User: How does this 71-residue minibinder sit on its target, a protein phosphatase 2C domain-containing protein from an unclassified Streptomyces?

Target: MPDTVLEGGRFGGSTLRAVSQRGDSARYRGEARRDALLVKRFGAGEDGIVLVATATGARACPEAHRAATEAVRSIAAAVGRSHRRLADDIRAARRGDLKSGLHRLTDRTLGRLRAAAAERGLAPEEYTASLRCLLLPTDAQCRTRVFFGAGEGGLFRLRGGELRDIEPEVPTDGQPRSGPEAGALTLDPGIGRPPSPYAPVEEPRREPFRFHASIARSGDVLLLCGTGLAEPLRGSPPLASRLAEEWSAPEPPGLAAFLATSQTRVKGYADDRTLAAVWER

Starting design: MSKREKVLKFLEEHKDEFYKWLKEFGAEDDLNEAVMFFYSFAFDNGYYADDDAEDYIKILIRKLLKKEKKR

Predicted complex (target, then binder):
Amino acid sequence: MPDTVLEGGRFGGSTLRAVSQRGDSARYRGEARRDALLVKRFGAGEDGIVLVATATGARACPEAHRAATEAVRSIAAAVGRSHRRLADDIRAARRGDLKSGLHRLTDRTLGRLRAAAAERGLAPEEYTASLRCLLLPTDAQCRTRVFFGAGEGGLFRLRGGELRDIEPEVPTDGQPRSGPEAGALTLDPGIGRPPSPYAPVEEPRREPFRFHASIARSGDVLLLCGTGLAEPLRGSPPLASRLAEEWSAPEPPGLAAFLATSQTRVKGYADDRTLAAVWER
Amino acid sequence: MSKREKVLKFLEEHKDEFYKWLKEFGAEDDLNEAVMFFYSFAFDNGYYADDDAEDYIKILIRKLLKKEKKR
């Protein structure tokens, strides 16, 4: 398993750079990267889509990288089978159909992880991963960029020298009708499993589906990342300023420069880093 | 304030800028595209337009597009 995966390419006149790299925390413990990254093109021209899929295996998961790898491979297969329909929904601006379709594909992928957990004799929460994706049409006339997934991470946009957190809010309507609190209805988060045979069976917590369709403007840089970069970006103004300065250049960085910037150390942050950035023409 | 009142207020405050942006991309001629542009525009301006308000958003945008065609 390599410590670093680095991808680059062009689509519709725009430039993609992506990396997943093992952090110092995992390196010092002799552990594999728990993040996964997959970049794949399906089709070309008006019917083409580039998928960027990122996943982070849960910290409590004994096989975190395997869960993350399975998640990105599964969503890639699902998107590939549906790519012409997805491209058409984007081109025709059928936002509701697009959102509903991606929701079903995401649920199916995460359902496959739950099935794999059962096959391994694991509880569902012991074999899970976040899954966060971009759909990037290859049609040069299409400026629509689609984010979808489940779980924590970051979605940022650099525009006019300003790096802005554009992570969509989680809709409250997507929560179970039984309560207002999302997935954390235990009165005390420190309480373990219910000990009583009379306690109701608790359902595993599910991360709500997230969706955002944005219209790219020339000069934008769209950044999708896992928590390993999102947390230091939110917590370190110097890091955010450096990315904004370096990635606002008229030309996209080459792969080596992109990697070097993505590796900027921030004291107190040592997780794996997974990110994909799109420079819009 | 209700979801509908929030959308109406936001659109009234930004409609000239929004329509100008639609014209820049030629999106003023397709209601579905204009609605997708609206969600992106609203988000860019710090407003999370709720998905369950989409039918009302379509009504408002249709009215805006019709009004602007009259000039």

Model: Mostly through its second helix. Binder S40 hydrogen-bonds to the backbone of target I215, binder F43 lies against target I166, P168 and H212, and binder D44 forms salt bridges with target R157 and R159. Binder M36, Y39, D51 and E54 gather around target R95.

All structures and binding effects described here come from a structure prediction model, not from experiments. Each variant is compared with the reference, the best design so far, which begins as this one.

User: What does W21→L do in the binder's first helix?

Model: W21 rests against target I215 and R217. The substitution is predicted to weaken binding. Leucine only grazes R217, probably because it lacks the reach of tryptophan's ring, and a new hydrogen bond from binder F43's backbone to target R164 does not compensate.

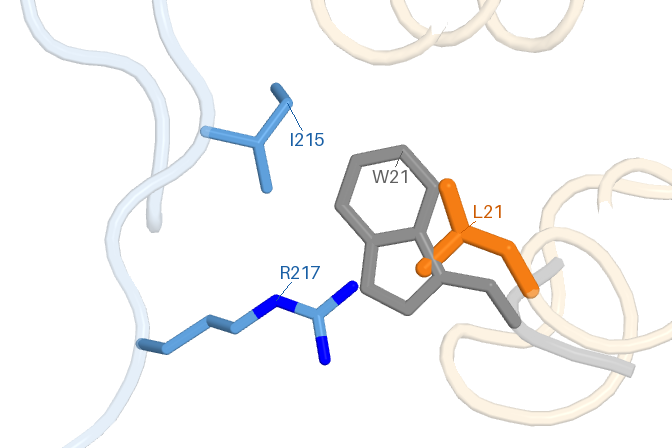
W21→L beside target I215 and R217, with the old side chain gray, the new one orange and target residues blue. Dashes in these pictures mark polar contacts in a single prediction; the description keeps to bonds found in a majority of the models.

User: What about Y39→Q with D52→K?

Model: Y39, in the second helix, lies against target R95, while loop residue D52 has no steady contact. Predicted binding is weaker. The binder has no reliable placement, and this pair alone cannot show which substitution is responsible.

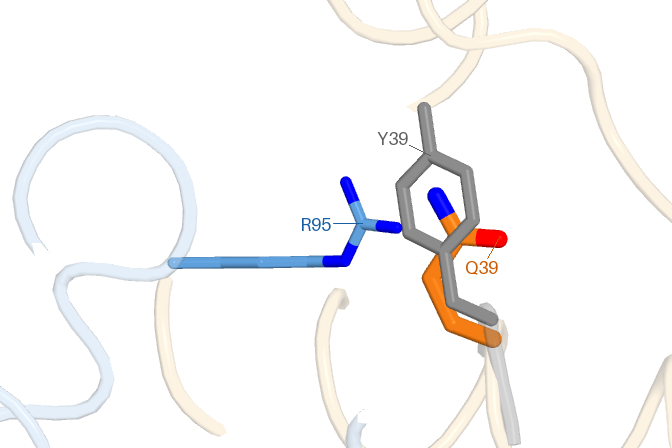
Y39→Q with target R95.

User: And Y39→W with D52→T?

Model: This replaces the same ring on target R95 and the same free aspartate. Predicted binding is about the same, so the reference stays. Tryptophan still meets R95 and threonine finds no partner, while binder Y48 loses contact with target P168. Either aromatic ring seems able to support the arginine.

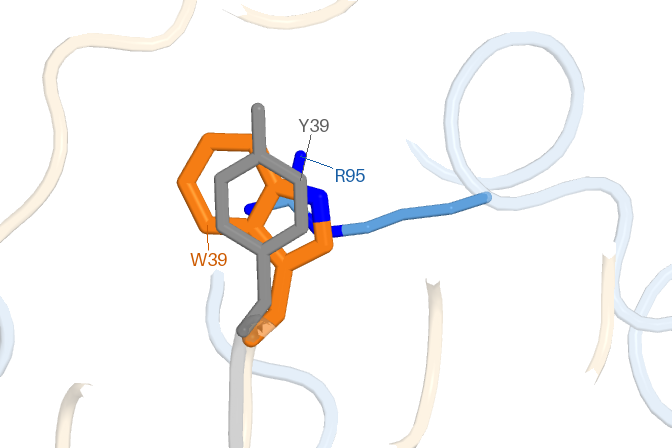
Y39→W with target R95.

User: What does Y39→Q do alone?

Model: Now only the tyrosine against target R95 changes, and this is predicted to weaken binding. No dependable pose emerges. Given the tryptophan result, the arginine probably prefers a broad, flat neighbor to a flexible amide.

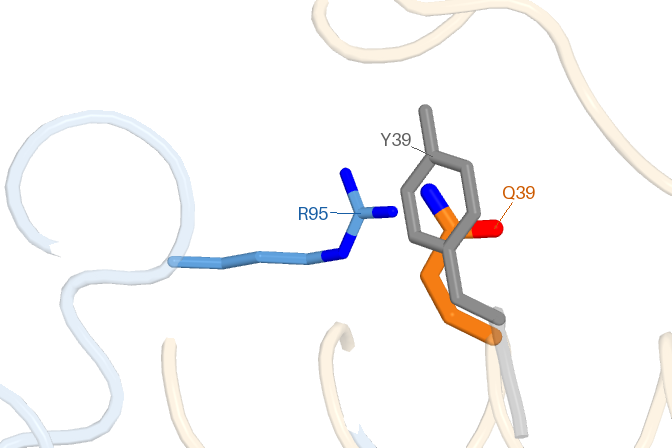
The single substitution Y39→Q beside target R95.

User: How about E33→D with D52→A?

Model: E33, in the second helix, brushes target A93, and D52 has no lasting partner. Predicted binding is essentially unchanged, and neither substitution is kept. D33 grazes target R91 and A93, A52 stays free, and binder F43's backbone gains a hydrogen bond to target R164. Neither original acid appears to contribute much.

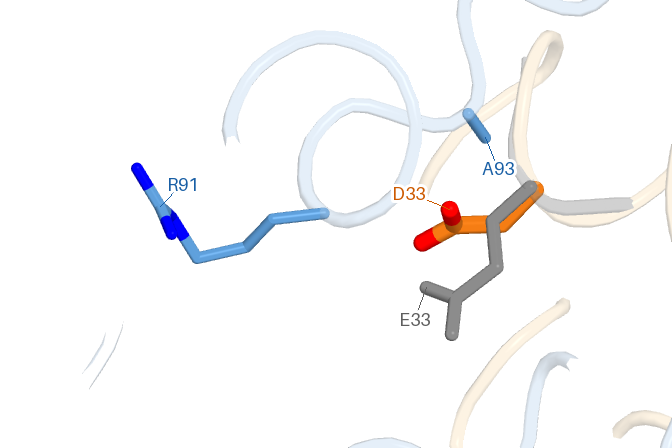
E33→D near target R91 and A93.

User: What happens with S40→Y and D51→E?

Model: S40 sits against target S214 and I215, bonding to the latter's backbone, and loop residue D51 pairs with target R95 and K99. Predicted binding is far weaker, with no trustworthy pose. Tyrosine may be too bulky for serine's space, though the longer acid could also disturb the salt bridges.

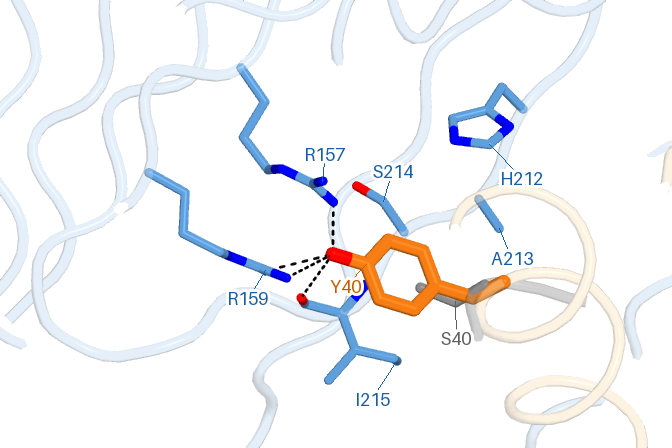
S40→Y among target R157, R159 and H212 through I215.

User: And S40→T with N45→W?

Model: S40 holds the backbone of target I215, whereas N45, farther along the helix, makes no steady contact. The pair is predicted to weaken binding greatly. The pose is uncertain, so crowding by threonine's extra methyl or by the large tryptophan is only a guess.

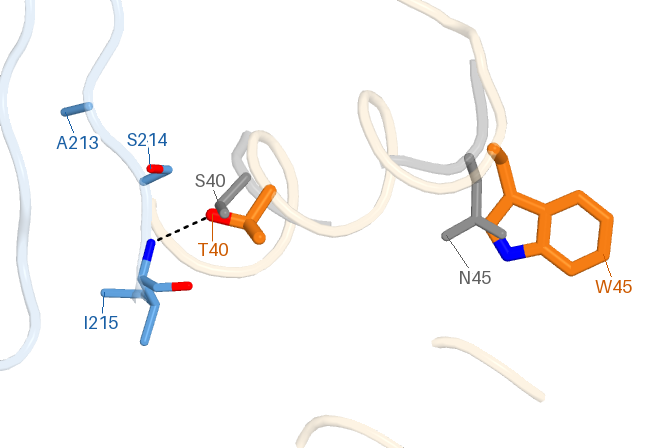
S40→T and N45→W with target A213, S214 and I215.

User: What about F25→Y with D44→P?

Model: F25, in the first helix, touches target R143. D44 pairs with target R157 and R159, and its backbone bonds to target R164. Predicted binding is much weaker, and the binder cannot be placed reliably. Proline removes the charge and tends to disrupt helices, making it the likelier cause, although it is not isolated.

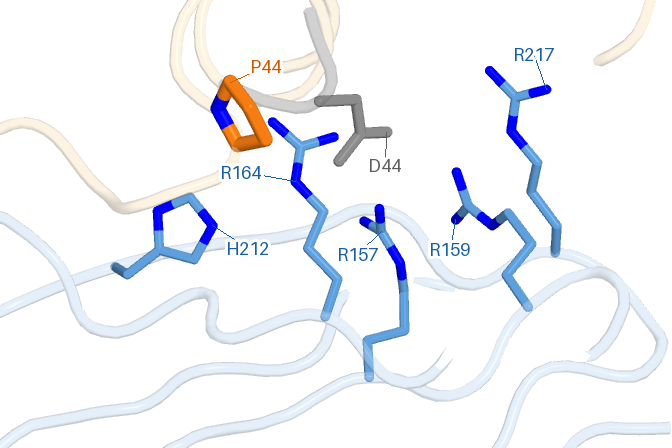
D44→P, laid onto the earlier design's pose, with target R157, R159, R164, H212 and R217.

User: How do S40→V and Y48→W fare?

Model: S40 contacts target S214 and I215, and loop residue Y48 lies on target P168 and E169. Together the substitutions are predicted to weaken binding, leaving no convincing pose. Valine lacks serine's hydrogen-bonding hydroxyl, but the larger loop ring might also fit poorly.

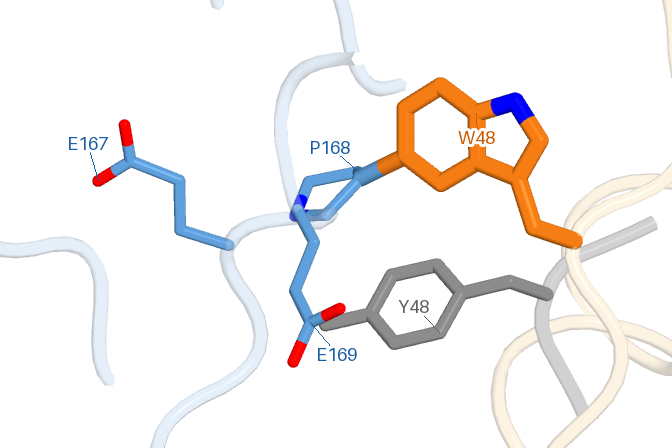
Y48→W beside target E167, P168 and E169.

User: And M36→L with N45→Q?

Model: M36 lies against target A93 and R95, while N45 has no regular partner. Predicted binding is weaker, again without a reliable pose. Branched leucine may not fit where flexible methionine does, though glutamine's part is unknown.

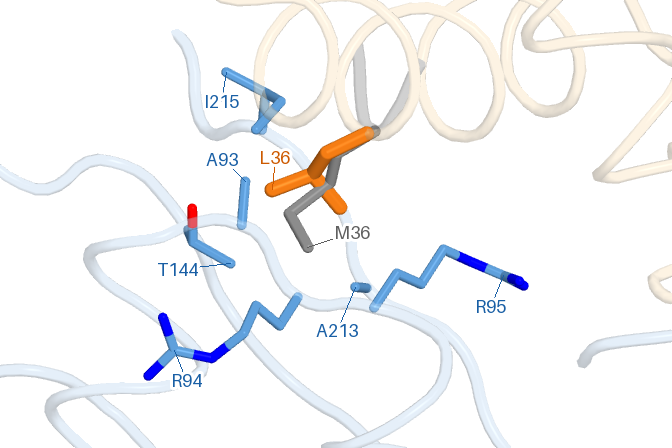
M36→L among target A93, R94, R95, T144, A213 and I215.

User: What does F37→H do?

Model: F37, in the second helix, leans on target I215. This substitution is predicted to strengthen binding greatly, and the variant becomes the reference. Histidine keeps that contact while the first helix's contacts shift: binder E24 gains a salt bridge with target R217, binder F25 meets target I215 and R217, and binder W21 leaves I215. The smaller, more polar ring may let that helix settle more favorably.

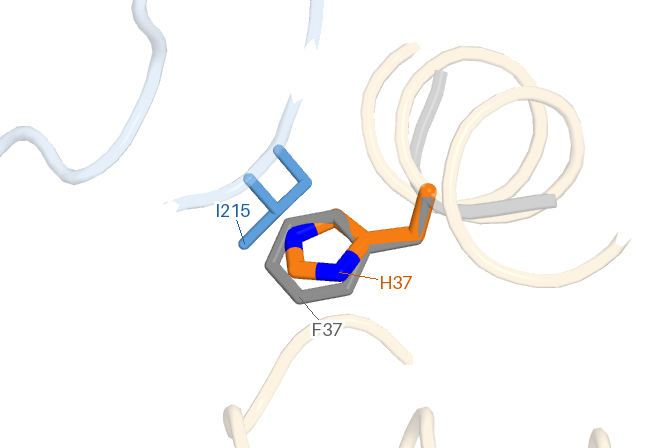
F37→H against target I215.

User: What about E33→Q with F43→H?

Model: In the new reference, E33 rests on target A93. F43 lies against target I166 and H212, with its backbone bonded to target R164. Predicted binding is stronger, so both substitutions join H37 in the reference.

Those contacts persist. Q33 adds a hydrogen bond to the backbone of target R91, H43 adds one to the backbone of target I166, and binder M36 reaches target A213. Similarly sized side chains that can donate hydrogen bonds probably suit these exposed backbone groups, but neither substitution can be credited separately.

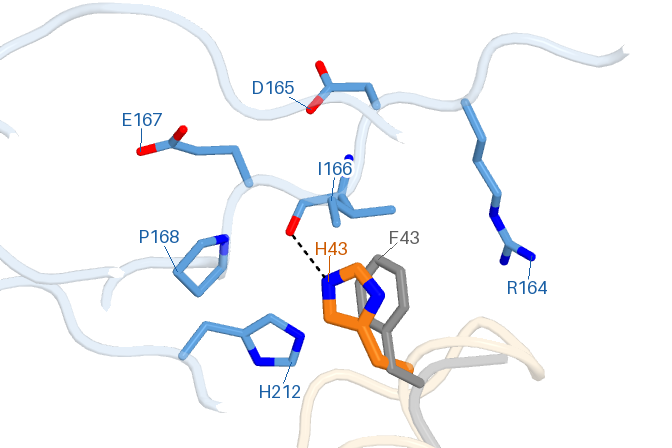
F43→H with target R164 through P168 and H212.

User: And S40→D?

Model: S40 still touches target S214 and bonds to the backbone of target I215. Predicted binding is about the same, so the reference stands. Aspartate keeps those contacts, adding a salt bridge to target R157 and a hydrogen bond to target H212. Binder H43 also meets target P168, and binder D44 pairs with target R164. The cost of stripping water from a charged group may offset these gains.

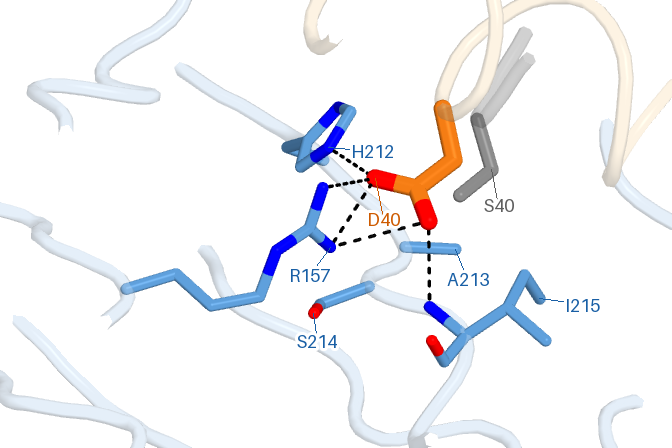
S40→D with target R157 and H212 through I215.

User: What if D29→N accompanies S40→D?

Model: D29 is a loop residue without steady target contact, and S40 sits on target S214 and I215. Again predicted binding hardly changes, and neither is kept. D40 makes the same new bonds and binder H43 reaches target P168, but N29 stays free, so that loop charge seems unimportant.

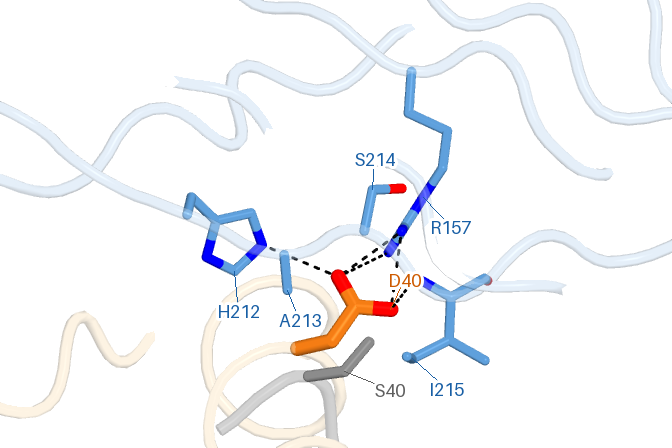
S40→D beside target R157, H212, A213, S214 and I215.

User: How about Q33→Y with S40→I?

Model: Q33 touches target A93 and bonds to the backbone of target R91, while S40 bonds to that of target I215. The pair is predicted to weaken binding sharply. There is no dependable pose to inspect, but both replacements add bulk and could disrupt these hydrogen bonds.

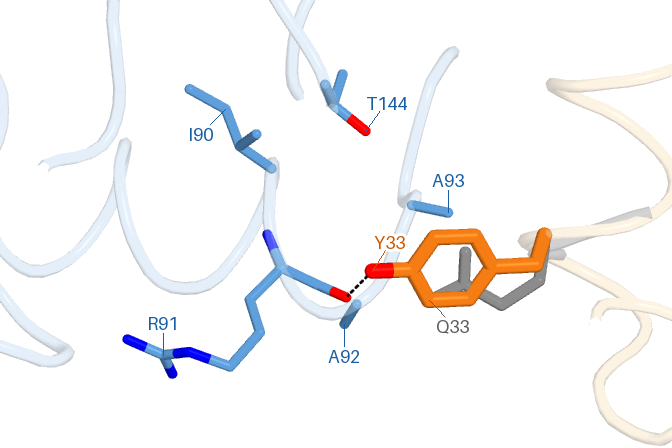
Q33→Y near target I90 through A93 and T144.

User: And N32→D with S40→V?

Model: N32, in the second helix, touches target A93, and S40 grips target S214 and I215. Predicted binding is weaker. Both new residues keep those neighbors, but valine loses the hydrogen bond to the I215 backbone. That loss is a plausible cause, although the added charge at binder position 32 may contribute.

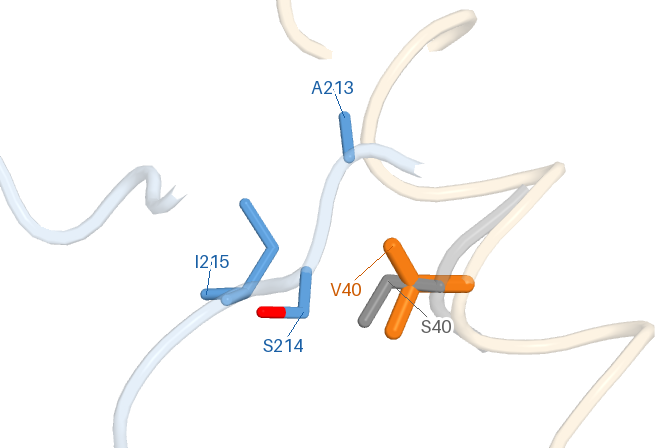
S40→V against target A213, S214 and I215.

User: What about S40→D with D50→S?

Model: S40 bonds to the backbone of target I215, and loop residue D50 only skims target P171. This pair is predicted to strengthen binding and becomes the reference. D40 keeps the backbone bond and again engages target R157 and H212, binder H43 meets target P168, and S50 has no steady contact. Since S40→D alone makes little difference, the gain seems to need D50→S, by itself or in combination. The contacts do not explain why.

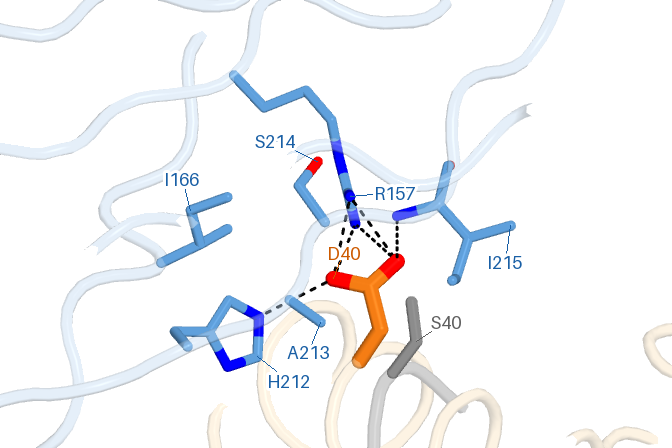
S40→D among target R157, I166 and H212 through I215.

User: Which design is best overall?

Model: The one carrying E33→Q, F37→H, S40→D, F43→H and D50→S. Its predicted binding is far stronger than the starting design's, and its interface is modelled with confidence.

Final design: MSKREKVLKFLEEHKDEFYKWLKEFGAEDDLNQAVMHFYDFAHDNGYYASDDAEDYIKILIRKLLKKEKKR

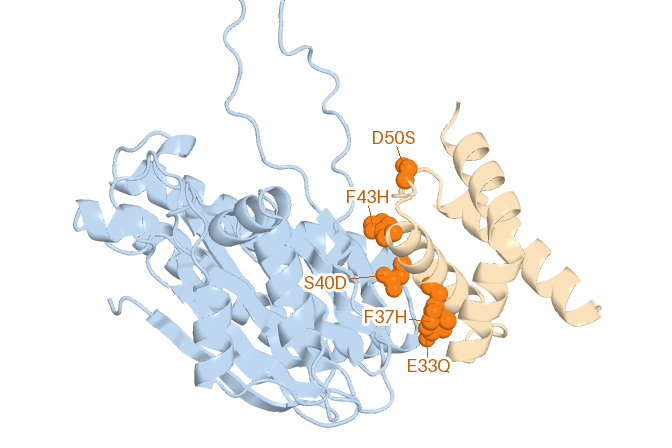
The final complex, with the target pale blue, the binder pale orange and side chains that differ from the start as orange spheres.

User: What does this target want from a binder?

Model: The predictions favor a helix that hydrogen-bonds to exposed target backbone, with binder Q33, D40 and H43 reaching target R91, I215 and I166 respectively. Around it, acids meet the target's basic residues: binder E24 with target R217, binder D44 with target R157 and R159, binder D51 with target R95 and K99, and binder E54 with target R95.

On the binder, histidine at 37, against target I215, gives the clearest single predicted gain. The predictions also favor an aromatic ring at 39, serine or aspartate at 40, and serine at 50 alongside D40. They disfavor leucine at 21 and glutamine at 39. With less certainty, because these substitutions come in pairs, they argue against leucine at 36, proline at 44, and bulky or beta-branched side chains at 40.